The target was a pyocin activator PrtN family protein from Roseobacteraceae.

Target sequence: MQTIFMLMGRYDARVMVPLEAVRQDFFPELSLNLLKTKTDSGEIPLVVTRLGSSQKSGRMVHVKDLADFLDEQVKKARTEARRKAA

Starting binder sequence: SSSKKMKKEFLKRFAKMNLKQLEKYDKEMTENFDNLLFFAKLNGAKKFKKWVKKQKKLFDKLVKKALKEKAAQ

A model of the two together, with the target as the first chain:
Amino acid sequence: MQTIFMLMGRYDARVMVPLEAVRQDFFPELSLNLLKTKTDSGEIPLVVTRLGSSQKSGRMVHVKDLADFLDEQVKKARTEARRKAA
Amino acid sequence: SSSKKMKKEFLKRFAKMNLKQLEKYDKEMTENFDNLLFFAKLNGAKKFKKWVKKQKKLFDKLVKKALKEKAAQ
């Protein structure tokens, strides 16, 4: 819930955020091409869309989908950390 | 400028809350900051981590003042 509020603040209330901006913030160790490959394959379960029908259309991430991704990744990682500690 | 905008948004939310609602919101935001910092540390997202820490510091200052003011009403 609060994650989307924070992301709206970070991205100046943009609903759609360029994939490169997402890469710089959340996947700085991946190249853009590798992030494209991993999101296309579903290895990174982040929803990525293209605005418009052209291949020239940049890859974009809806801020709600980004928030859902971040929340789910944190949930998974905390669950795994608790299971290992048990 | 971005900090000024975040301050305005936090204060706007506080204005709509009574004391109990603000205490709950404080807990929810604290958990959200911890989650975002956890993600950032796991993924080496240093730029995002720095930004989240800045927002948490701002929020903690503002919410402490707002809690005190609402408790006095």

All structures and binding outcomes described here were predicted, with no experimental measurements behind them.

The first mutant, made with the starting binder as the template, carried D34N in helix 2, where the aspartate had only grazed target R78. Its predicted grip on the target neither tightened nor loosened appreciably, and the template was kept. N34 formed a backbone hydrogen bond to R78, but neither this bond nor the lost charge appeared to matter much.

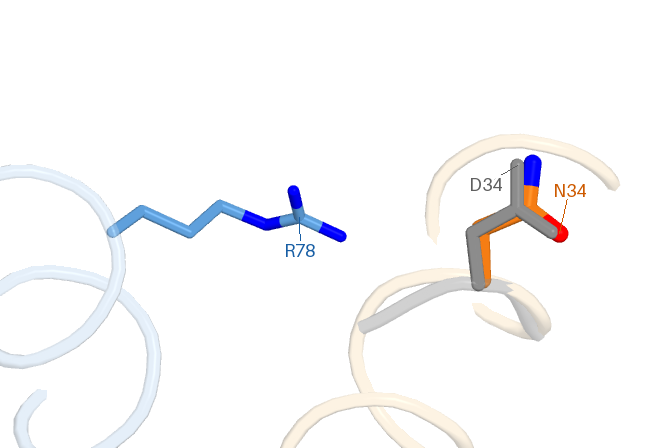
D34N is shown beside target R78, with the old side chain in gray, the new one in orange and the target in blue. Only one of the repeated predictions is pictured each time, with dashes for its possible hydrogen bonds; the text goes by what most predictions agree on, which may be fewer bonds.

K5R replaced a helix 1 lysine at the fringe of target D12 and A13. In the computational screen, it left binding essentially unchanged and was not retained. The arginine lay against D12 and formed a salt bridge with it. Ion pairs at the edge of an interface compete with water, which may explain the lack of benefit.

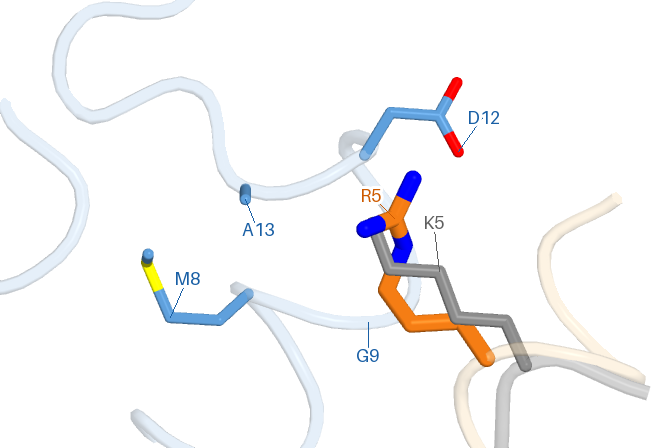
Close-up of K5R with target M8, G9, D12 and A13.

W51D removed a helix 3 tryptophan that rested on target M6, G9 and R10. As a result, predicted affinity decreased sharply, and the change was discarded. The mutant could not be placed reliably on the target. A short, charged side chain probably could not replace the broad ring covering the methionine and glycine, even with an arginine nearby.

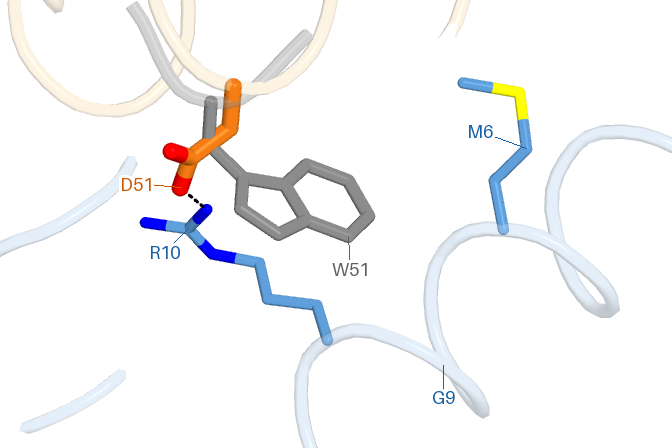
Close-up of W51D with target M6, G9 and R10.

L36V/K47Q altered a helix 2 leucine touching target M6 and a helix 3 lysine close to the like charge of target R10. On this prediction, the pair would make binding much weaker, so it was dropped. Q47 only skimmed the target. V36 still reached target M6, but binder M6 and M29 lost that contact, and binder Y25 left target Q2. The shorter, branched valine may have disturbed the packing, although the two changes were not separated.

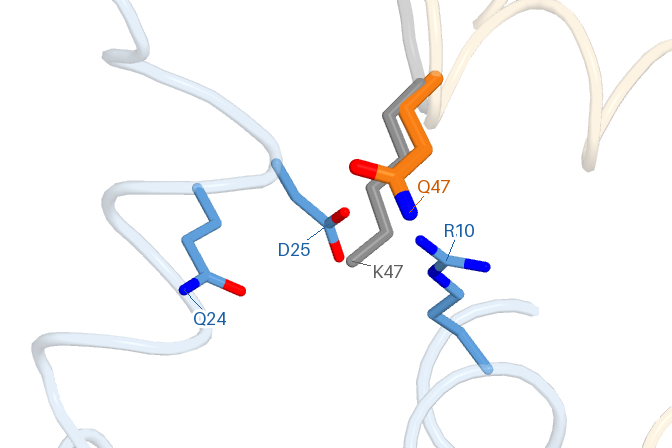
Close-up of K47Q with target R10, Q24 and D25.

Y25S/F33W changed two aromatic residues in helix 2, which contacted target Q2 and M6, respectively. The modelled grip of this mutant loosened greatly, and the template stood. S25 made no lasting contact. W33 stayed on target M6, while binder M6 and Q55 lost touch with it. The missing tyrosine ring, crowding by the tryptophan, or both could have been responsible.

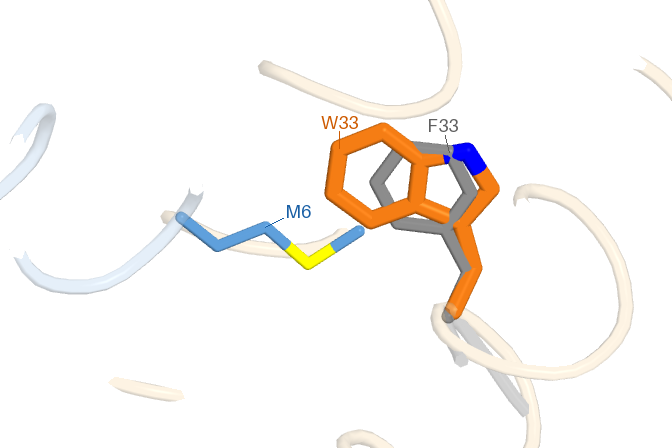
Close-up of F33W with target M6.

K5S/E9M, in helix 1, replaced the lysine near target D12 and A13 and a glutamate lying against target F5. The pair was predicted to strengthen binding, and this mutant became the template. S5 had no persistent contact, whereas M9 spread over target F5, M8 and G9, and binder F10 reached target M6. Removing a charge from this nonpolar patch plausibly helped, though a contribution from K5S could not be excluded.

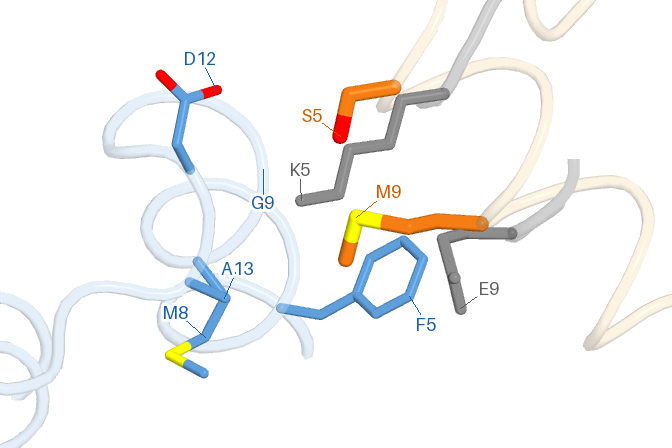
Close-up of E9M and K5S with target F5, M8, G9, D12 and A13.

K47L/F48W changed the lysine near target R10 and the adjacent phenylalanine, which sat against target R10 and F26. Computed affinity decreased as a result, and neither change was kept. L47 made only glancing contact, while W48 retained the phenylalanine's partners and added target L7. The contacts did not explain the loss, although the larger ring may have fitted less comfortably.

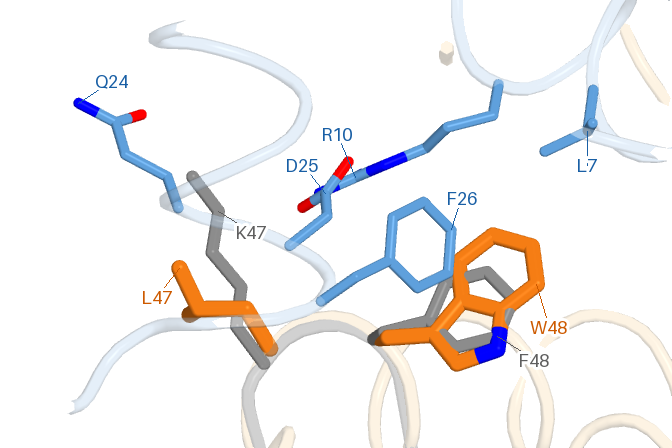
Close-up of F48W and K47L with target L7, R10, Q24, D25 and F26.

F38V/N43S shortened a helix 2 phenylalanine lying across target A77 and R78, and an asparagine that brushed target F26. According to the prediction, this would make binding weaker, so the template was retained. S43 remained marginal, V38 scarcely reached the target, and binder F39 lost target V74. The valine was probably too short to cover this target helix.

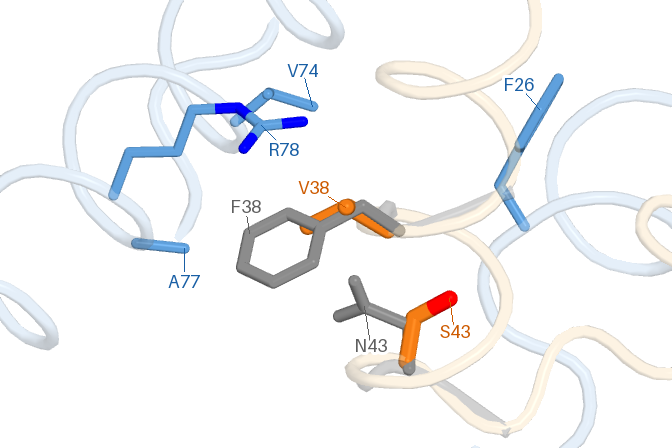
Close-up of F38V and N43S with target F26, V74, A77 and R78.

F38N/K47S replaced the same ring on target A77 and R78, together with the lysine near target R10. The predicted grip loosened markedly, and the pair was rejected. N38 had no stable contact, S47 hardly met the target, and binder F39 again lost target V74. Both mutants lacking F38 thus pointed to a need for a large nonpolar side chain there, although each carried a second change.

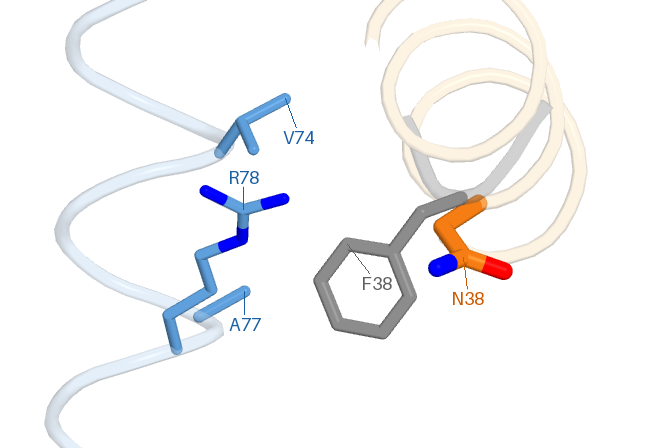
Close-up of F38N with target V74, A77 and R78.

N32L replaced a helix 2 asparagine that leaned on target Q2 and hydrogen bonded to target T3. In the screen, it was predicted to weaken binding and was set aside. The leucine touched target Q2, T3 and M6, but its side chain could not form a hydrogen bond. Wider nonpolar contact apparently did not compensate at this polar end of the target helix.

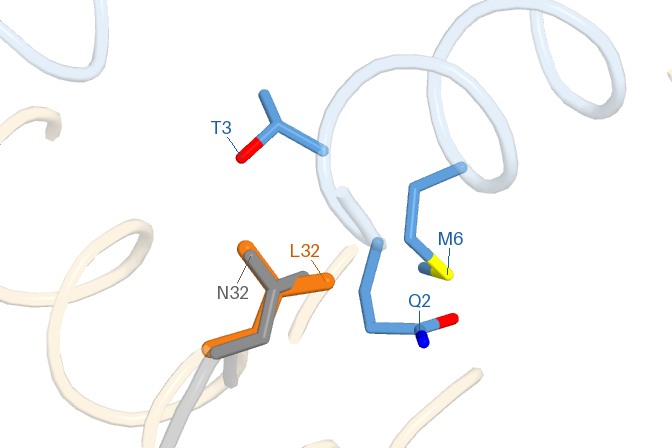
Close-up of N32L with target Q2, T3 and M6.

N32T exchanged the same asparagine, next to target Q2 and T3, for threonine. With this change, predicted affinity increased, and the mutant became the template. T32 stayed against Q2 and hydrogen bonded to its backbone. Elsewhere, binder N35 reached target M1, and binder S1 gained contacts with target R10 and D12. A compact side chain that could still hydrogen bond seemed to suit the site.

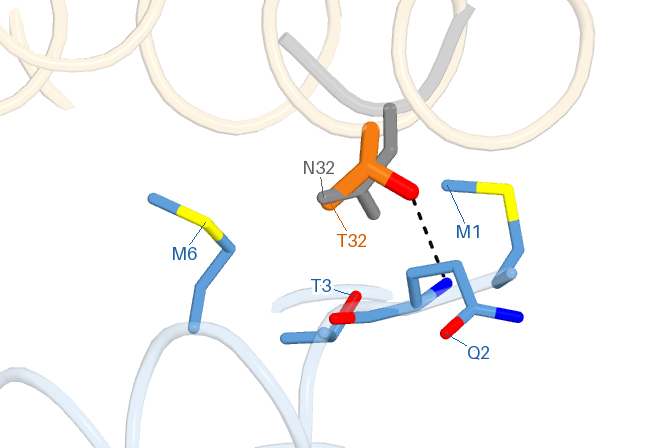
Close-up of N32T with target M1, Q2, T3 and M6.

M9E/L36F restored glutamate in place of the methionine on target F5 and G9, and enlarged the leucine on target M6. On this prediction, binding would be weaker, and the pair was not carried forward. E9 touched only F5, while F36 extended across target T3, M6 and L7, and binder S1 and F48 lost their packing against target R10. The returning charge or displacement by the bulkier ring could each have accounted for the decline.

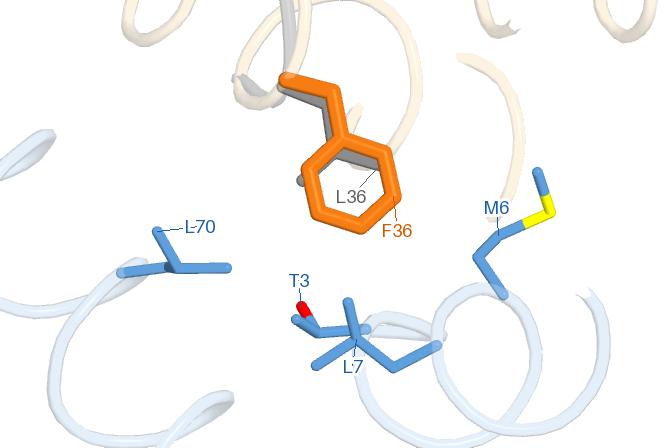
Close-up of L36F with target T3, M6, L7 and L70.

S1N/F48G changed the N-terminal serine, which touched target R10 and made backbone hydrogen bonds with target G9 and D12, and the phenylalanine on target R10, D25 and F26. The computed grip loosened severely, so the template stayed. N1 made no sustained contact, and G48 only approached D25. Stripping away the ring probably left a gap, and glycine may also have destabilized helix 3.

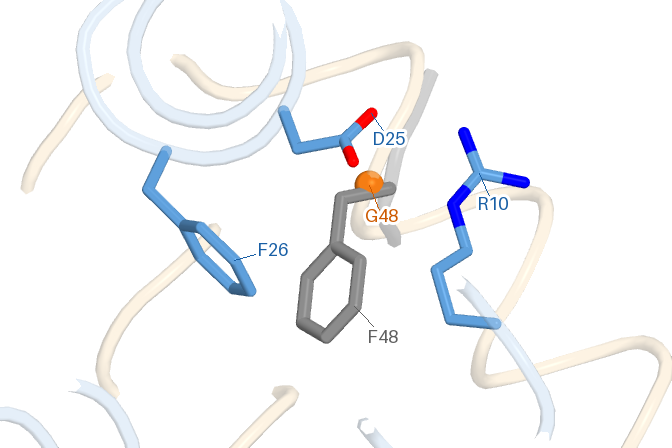
Close-up of F48G with target R10, D25 and F26.

F33Y/N35I altered the phenylalanine on target M6 and a helix 2 asparagine that touched target M1 and V74 and hydrogen bonded to target R78. The pair was predicted to weaken binding greatly and was discarded. Both new residues kept the nonpolar contacts, but the bond from position 35 to R78 disappeared, as did one from the backbone of binder D34. Loss of this polar anchoring was a likely cause, though the added tyrosine hydroxyl may also have been costly.

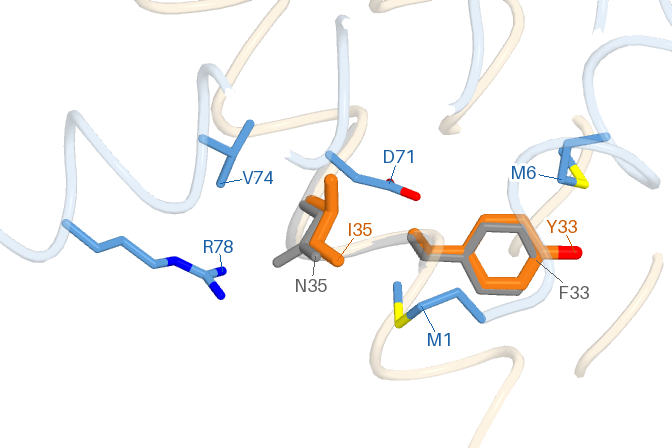
Close-up of N35I and F33Y with target M1, M6, D71, V74 and R78.

S1A changed only the terminal serine beside target G9, R10 and D12. Modelled affinity held at about the same level, and the template was kept. A1 still touched R10 but lacked the hydrogen bonds. These therefore seemed dispensable, suggesting that F48G had caused most of the loss in S1N/F48G.

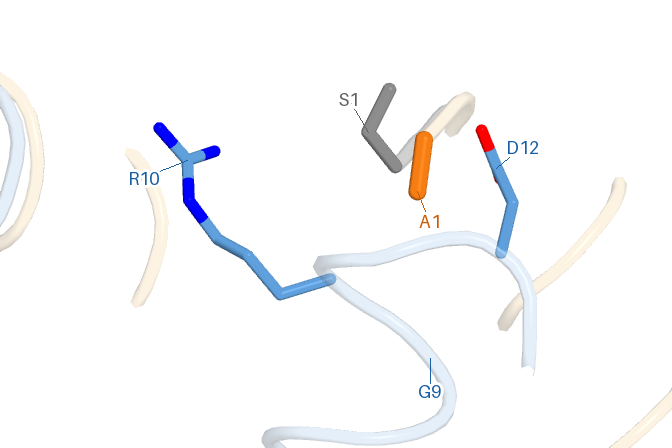
Close-up of S1A with target G9, R10 and D12.

Y25F/F48M removed the hydroxyl from the tyrosine on target Q2 and replaced the ring on target R10, D25 and F26. By prediction, the pair would make binding stronger, and this mutant became the template. F25 added target F5, as did binder M6 and M29. M48 kept the ring's partners, binder A45 reached target P28, and binder K47 no longer lay close to target R10. Better nonpolar cover of F5 and the adaptable methionine may both have helped, but neither change was tested alone.

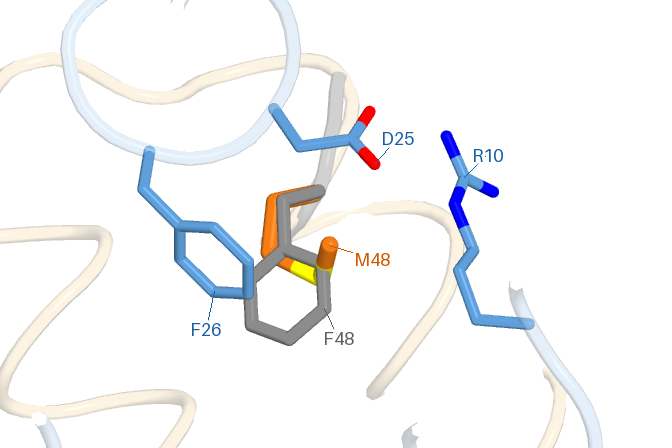
Close-up of F48M with target R10, D25 and F26.

M9G/F33L removed the methionine spanning target F5, M8 and G9 and trimmed the phenylalanine on target M6. The predicted grip stayed about the same, and the pair was not adopted. Binder G9 only grazed F5, L33 remained on target M6, and binder R13 lost its hydrogen bond to target Q2. Unless the changes offset each other, the earlier gain from K5S/E9M may have owed more to removing charge than to methionine packing.

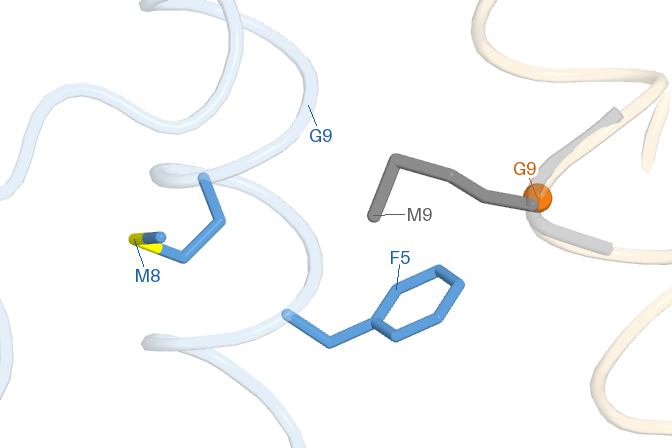
Close-up of M9G with target F5, M8 and G9.

The best design overall combined K5S/E9M/Y25F/N32T/F48M. It had a confidently modelled interface and was predicted to bind far better than the starting binder.

Final binder sequence: SSSKSMKKMFLKRFAKMNLKQLEKFDKEMTETFDNLLFFAKLNGAKKMKKWVKKQKKLFDKLVKKALKEKAAQ

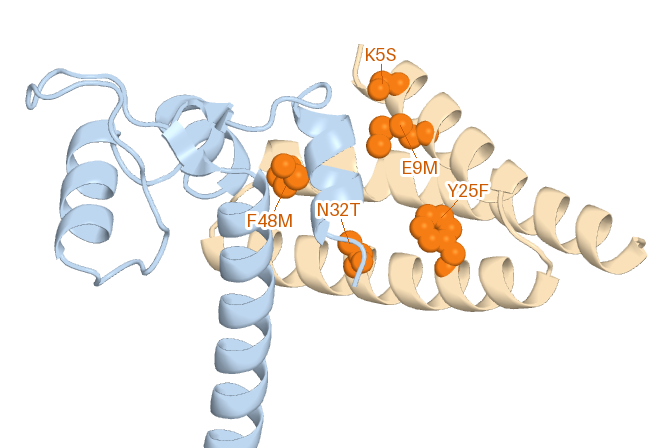
The final complex, with the target in pale blue, the binder in pale orange and side chains differing from the start as orange spheres.

Overall, the predictions favored nonpolar cover of target F5, M6 and G9, supplied by binder M6, F10, F25, M29, F33, L36 and W51, with position 9 uncharged. They also favored a large ring at binder position 38 against target A77 and R78, and methionine or phenylalanine at 48 against target R10, D25 and F26. Binder F39 contacted a hydrophobic patch including target F26, F69, L70 and V74, but was never varied. The favored polar anchors were threonine at 32, bonded to the backbone of target Q2, and asparagine at 35, bonded to target R78.

The clearest changes to avoid, each tested alone, were aspartate at binder position 51 and leucine at 32. Paired changes also argued against small residues at 25, 38 or 48, larger rings at 33 or 48, and replacement of L36 or N35. Extra polar contacts at positions 1, 5 and 34, and the removal of K47 in the combinations tried, brought no predicted gain.